The surface this binder covers has two parts: a helical stretch at the target's N-terminus, rich in aromatic and aliphatic side chains, and a neighbouring set of strands where charged and hydrophobic residues mix. The target is ferrous iron transport protein A, from Bacteria candidate phyla, and the binder is a 63-residue minibinder with three helices.

Target sequence: MKGWKRFQKILTKEPRLFFMEKRMKLTDLRQGEKAKVLSLFGGANFVCKVKNMGITEECFIEVLKNDGRGPLIIKQDGSKIVIGRMMASRIEVEKL

Starting binder: PNFTPEQKELVDELINIAENAKRKEYFDLARRYSRKLRKAGMSSGLIQVVLRAAKIVIEESEA

The two are predicted to dock like this:
């Protein structure tokens, strides 16, 4: 298991792996940027609405449009999703 | 952290692929192996560590 042994070496040499990437809000991503969804910040109704749109924790998304004013357009698993800025500001992501 | 045999095999697989991968391939690799590792029972936090390690390997192996 050559890859496993290399992974173990990286773990011992890079203890900061847990803190390498800064968490961002979906609204902070620019057009063309790709990310993984980390968290949904809201009550059960908010979480339900976001999940019904196809956005869940650990899903991967690409920002197709974010001009800073109107809703965002994102691509998720081949589908385009239009999401308002208020909802998007409550979605935490890690930029890839 | 404790890894199951299935999780170790998936990590080994991912890192071996990353050794010969280009930066443009990282997004698809991360998406695919995140799903596999989650299905194998790995926590989200640990999956993130594994994916970051794969990114480091890709950056180090870039020709």
């Amino acid at each position: 298991m050559k890859g496993w042994k290399r992974f173990q070496k990286i773990l011992t040499k890079e203890p900061r792996l847990f803190f390498m990437e800064k968490r961002m809000k979906l609204t902070d991503l620019r057009q063309g940027e790709k990310a993984k969804v980390l968290s949904l910040f809201g009550g059960a109704n908010f979480v339900c609405k976001v999940k019904n749109m196809g956005i869940t924790e650990e899903c991967f998304i690409e920002v197709l449009k974010n001009d800073g004013r109107g809703p965002l357009i994102i691509k998720q698993d081949g589908s385009k999703i239009v999401i308002g800025r208020m909802m998007a500001s409550r979605i935490e992501v890690e930029k890839l | 952290p404790n890894f199951t045999p299935e999780q170790k095999e998936l990590v080994d697989e991912l890192i071996n692929i990353a050794e010969n991968a280009k930066r443009k391939e990282y997004f698809d690799l991360a998406r695919r192996y995140s799903r596999k590792l989650r299905k194998a029972g790995m926590s989200s936090g640990l999956i993130q560590v594994v994916l970051r390690a794969a990114k480091i390997v890709i950056e180090e192996s870039e020709a």

Every structure and binding outcome here comes from prediction, with nothing measured. Each design puts mutations into the best binder so far, which we call the incumbent.

Could R31Q, in the binder's second helix, weaken the interaction with the target?

Result: Unlikely; predicted binding stays similar, and the starting binder remains the incumbent. Glutamine rests against target F60 as arginine does, which suggests this contact needs no positive charge. Elsewhere, binder Q48 loses a hydrogen bond to target E94 at no evident cost.

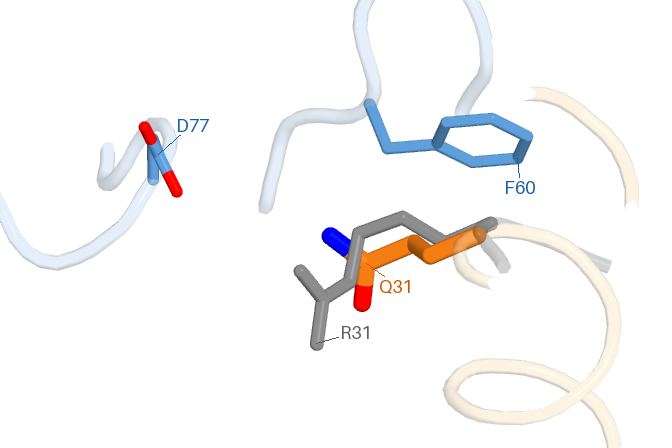
R31Q beside target F60 and D77, with the old side chain in gray, the new one in orange and target residues in blue. Each close-up shows one of several predicted models, with close polar atoms joined by dashes; the text counts only contacts that most of the models share.

In the computational model, does D12K, in the first helix, tighten or loosen the complex?

Result: It loosens the modelled complex and is dropped. Binder D12 nestles against target M1, G3 and W4 and hydrogen-bonds to the backbone of K2, G3 and W4. Aspartate suits the exposed backbone NH groups at the start of a helix. Lysine cannot accept those bonds, which may be why the variant has no reliable placement.

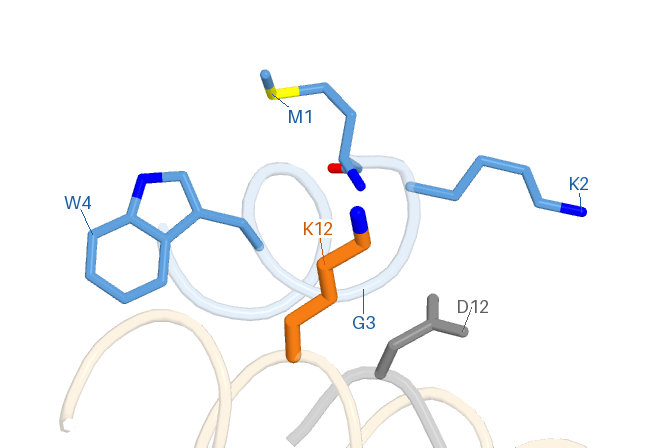
D12K with target M1, K2, G3 and W4.

Does combining E9M in the first helix with R38H in the second hurt or help binding?

Result: Neither, by prediction, so the incumbent stays. Binder position 9 only grazes target M1 with either side chain, and histidine gives up the faint contact of R38 with target E58. Both positions appear peripheral in this pose.

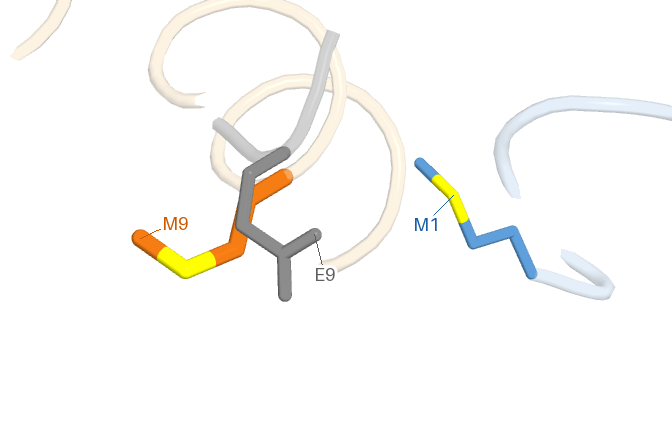
E9M near target M1.

Is the variant with D12L and the third-helix mutation R52K a stronger binder?

Result: No, it is predicted to be weaker and is set aside. Its position on the target is uncertain. Leucine cannot make the aspartate's hydrogen bonds, and lysine may not replace binder R52, which lies against target L17, bonds to its backbone and forms a salt bridge with E94. Either mutation, or both, could be responsible.

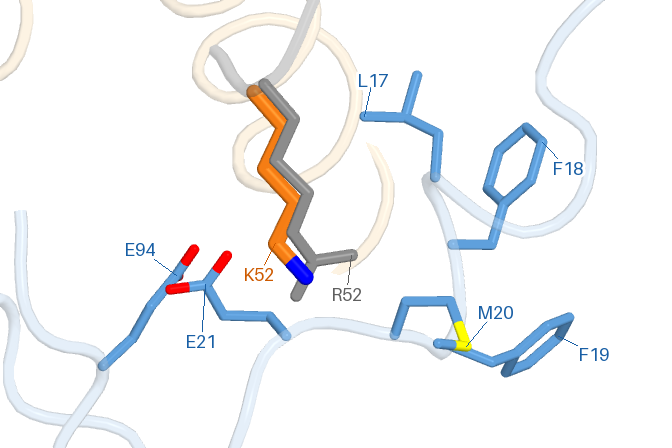
R52K with target L17, F18, F19, M20, E21 and E94.

Claim: a variant with F27Y in the second helix and V49R in the third binds about as well as the incumbent. True or false?

Result: False; it is predicted to bind worse, and neither mutation is kept. In the incumbent, F27 touches target K34, F60 and L96, while V49 meets target L17 and F18. Adding a hydroxyl and a charge to these largely greasy contacts is plausibly costly, but the variant gives no trustworthy pose and the two effects cannot be separated.

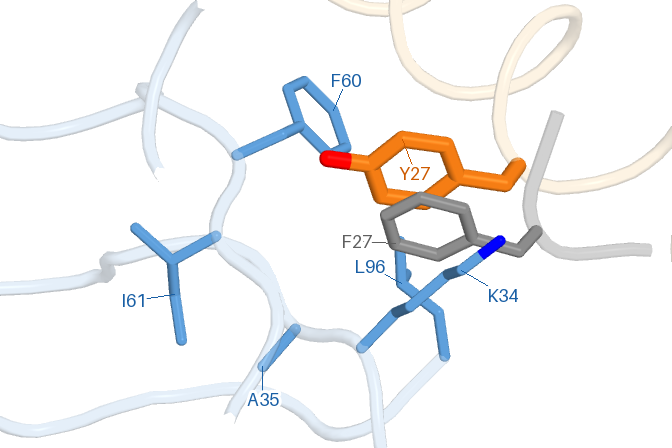
F27Y among target K34, A35, F60, I61 and L96.

Imagine a binder that differs from the incumbent only by R23L, in the second helix. How would its affinity compare?

Result: Its predicted affinity is higher, making it the new incumbent. Neither side chain touches the target consistently, so direct contacts do not explain the gain. The pose shifts, though. Binder F27, A30 and S34 leave target F60, S34 gains hydrogen bonds to target K36 and E94, and binder S44 reaches target L38.

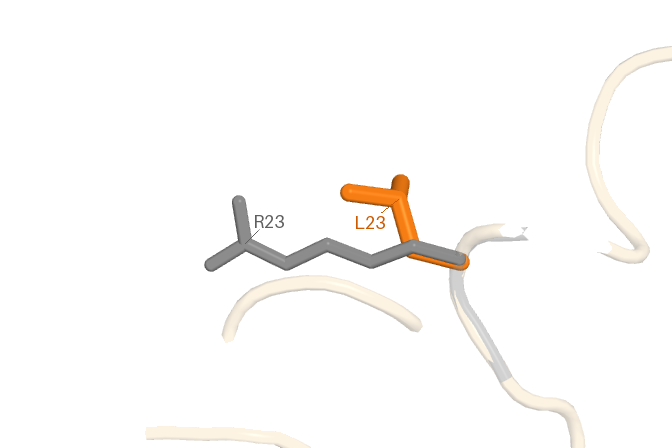
R23L, with the old binder laid onto the new pose and no target residue close enough to draw.

Could R31Q together with Q48M, in the third helix, weaken the interaction?

Result: Unlikely; the pair is expected to strengthen it, and both join R23L in the incumbent. Binder position 31 stays on target F60. In the shifted pose, Q48 touches target M20, E94 and K95 and bonds to the backbones of M20 and K95; methionine instead lies against K36 and E94.

Binder F27 and S34 return to target F60, S34 loses its recent hydrogen bonds, and S44 trades target L38 for a hydrogen bond to E58. It is tempting to credit the flexible, nonpolar methionine, but the neutral result for R31Q alone comes from before R23L, so the gain belongs to the pair.

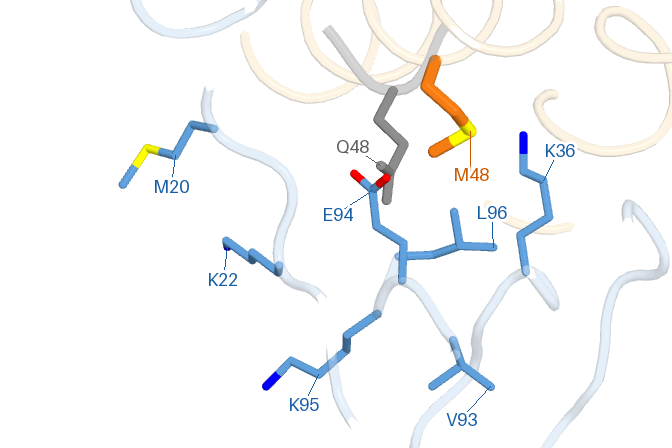
Q48M with nearby target residues, including M20, K36, E94 and K95.

In the model, does S44Y, in the third helix, tighten or loosen the complex?

Result: It loosens the modelled complex, so serine stays. Tyrosine still touches target E58 but loses serine's hydrogen bond to it. The ring probably carries its hydroxyl too far out to do the same job.

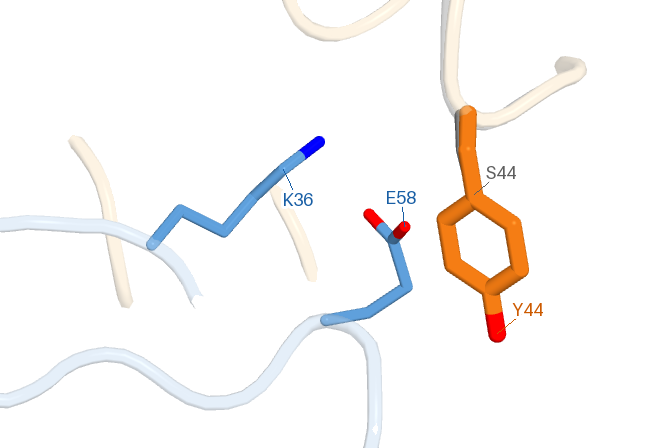
S44Y beside target K36 and E58.

Does M48Y hurt or help binding?

Result: It hurts predicted binding badly, and methionine is retained. Binder M48 fits against target K36 and E94, whereas the variant cannot be placed with confidence. A rigid ring may be too bulky for a space that a flexible chain can follow.

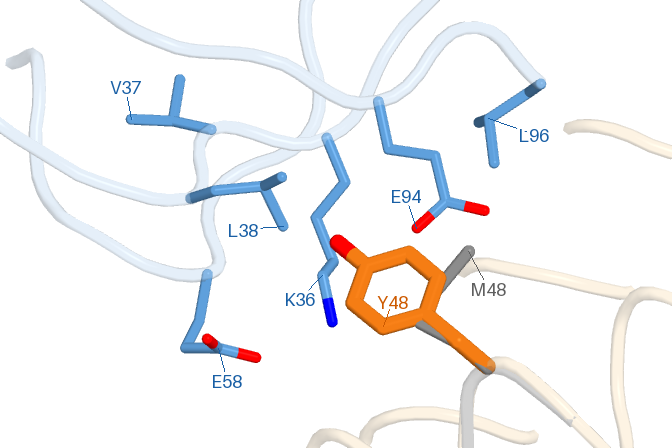
M48Y laid onto the earlier design's pose, with target K36, V37, L38, E58, E94 and L96.

Is the K8W variant, altered in the first helix, a stronger binder?

Result: No, it is predicted to be weaker and is not kept. Lysine touches target W4, while tryptophan also reaches F7 and Q8, and binder P1 and R38 pick up target L11 and E58, respectively. However, binder F3 and V11 lose target W4, and D12 loses its bond to the backbone of target K2. The large ring seems to disturb a better arrangement than it creates.

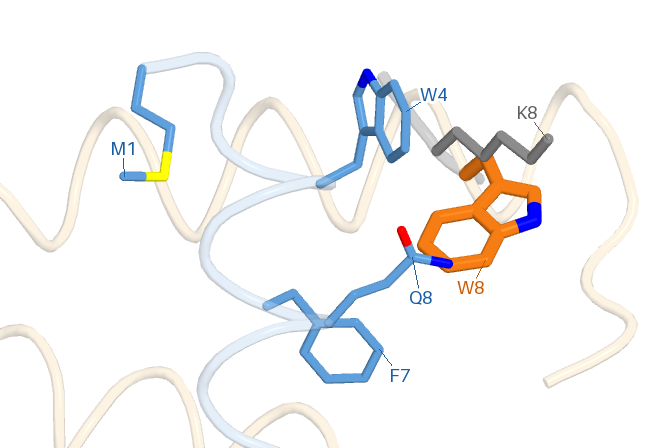
K8W with target M1, W4, F7 and Q8.

Claim: the second-helix variant Y26R and the incumbent bind about equally. True or false?

Result: False; predicted binding is far worse, so tyrosine remains. Binder Y26 leans on L96, the target's last residue, and with arginine no dependable pose emerges. A charged side chain is probably a poor substitute for the ring against this leucine.

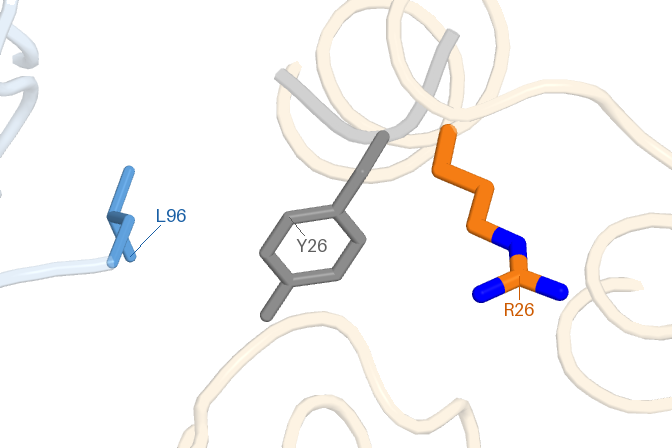
Y26R laid onto the earlier design's pose, next to target L96.

Imagine changing only V11I, in the first helix. How would affinity compare?

Result: Computed affinity is roughly unchanged, and the incumbent keeps valine. Both branched side chains sit against target W4 and F7, so the extra carbon appears to be tolerated without adding anything.

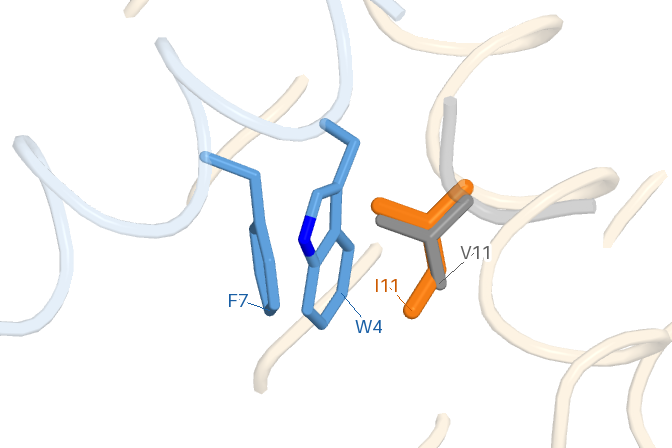
V11I against target W4 and F7.

Could I15L, one turn further along, weaken the interaction?

Result: Yes, it is predicted to weaken it, and isoleucine stays. Binder I15 contacts target G3 and R6, but leucine keeps only G3, and binder E19 also stops packing against R6. Since the two side chains are isomers, shape is the likely cause.

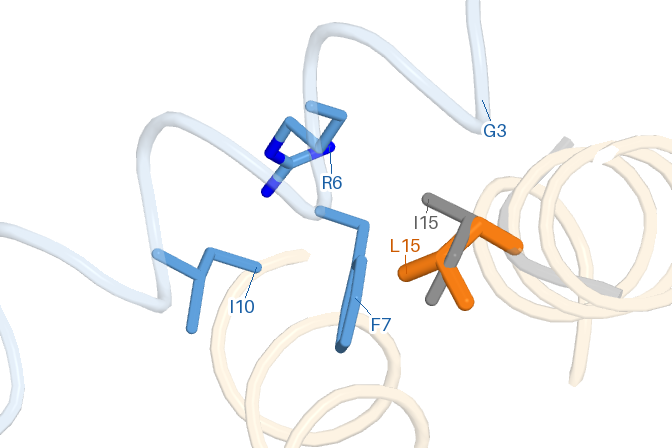
I15L with target G3, R6, F7 and I10.

In the model, do I15V and F27I together tighten or loosen the complex?

Result: They loosen the modelled complex greatly, and both are discarded. Valine preserves the contacts with target G3 and R6. Isoleucine at binder position 27 keeps target K34 and L96 but loses F60 and I61. Target L96 also loses its contact with binder Y26 and its backbone hydrogen bond with binder K55. This points toward the missing aromatic ring, although neither mutation is tested alone.

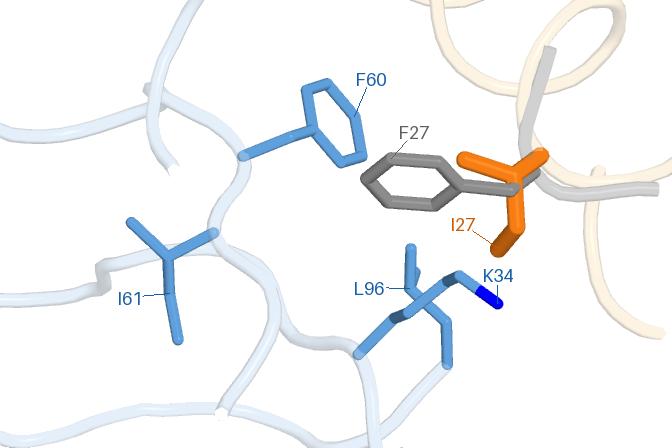
F27I among target K34, F60, I61 and L96.

Does V49W, in the third helix, hurt or help binding?

Result: It hurts in the prediction, leaving the incumbent unchanged. Valine tucks against target L17 and F18, while tryptophan merely brushes F7. Binder A53 gains target I10, but binder P1 loses target F18. The ring is apparently too large for valine's spot.

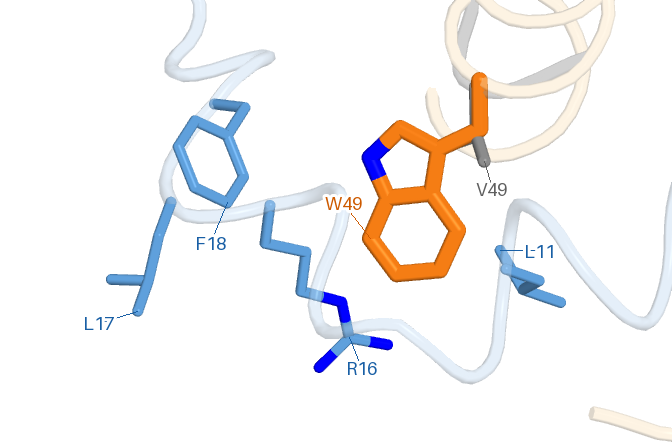
V49W with target L11, R16, L17 and F18.

Is the S34Y variant, altered in the second helix, a stronger binder?

Result: Yes, it is predicted to be far stronger and becomes the incumbent. Serine touches only target F60, whereas tyrosine spans K36, E58 and F60 and hydrogen-bonds to E58. Binder R38 gains a salt bridge with that glutamate, and binder S44 switches its hydrogen bond from target E58 to K36. The broad ring and its polar tip seem to suit this mixed surface, even though binder K55 loses its bond to the backbone of target L96.

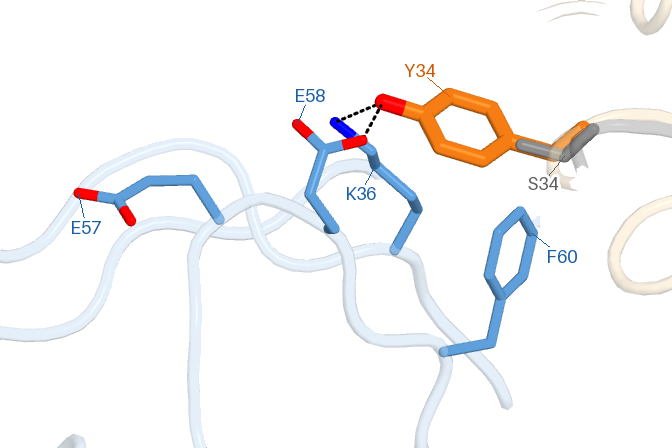
S34Y with target K36, E57, E58 and F60.

That design is the best overall. It carries R23L, R31Q, S34Y and Q48M, has a confidently modelled interface, and is predicted to bind far better than the starting binder.

Final binder: PNFTPEQKELVDELINIAENAKLKEYFDLAQRYYRKLRKAGMSSGLIMVVLRAAKIVIEESEA

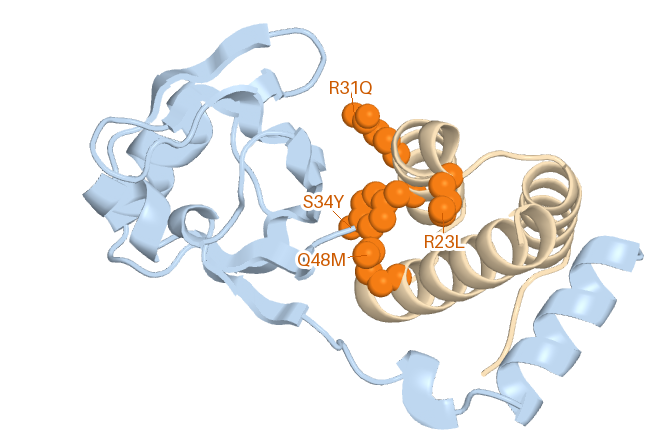
The whole final complex, with the target in pale blue, the binder in pale orange and side chains that differ from the start as orange spheres.

On the target's helical stretch, the predictions favor aspartate at binder position 12 to accept backbone hydrogen bonds, and isoleucine at 15 against target G3 and R6. Compact hydrophobic side chains suit the aromatic patches: valine or isoleucine at 11 for target W4 and F7, and valine at 49 for target L17 and F18. Salt bridges from binder E19 and E60 to target R6, and from binder R52 to target E94, persist but are not tested in isolation.

On the strand side, the predictions favor aromatic rings at binder positions 26 and 27 around target L96, and especially tyrosine at 34 across target K36, E58 and F60. They also favor a small hydrogen-bonding serine at 44, flexible methionine at 48 alongside glutamine at 31, and leucine at 23, whose benefit appears indirect. They argue against lysine at 12, leucine at 15, arginine at 26, and large rings at 8, 44, 48 and 49.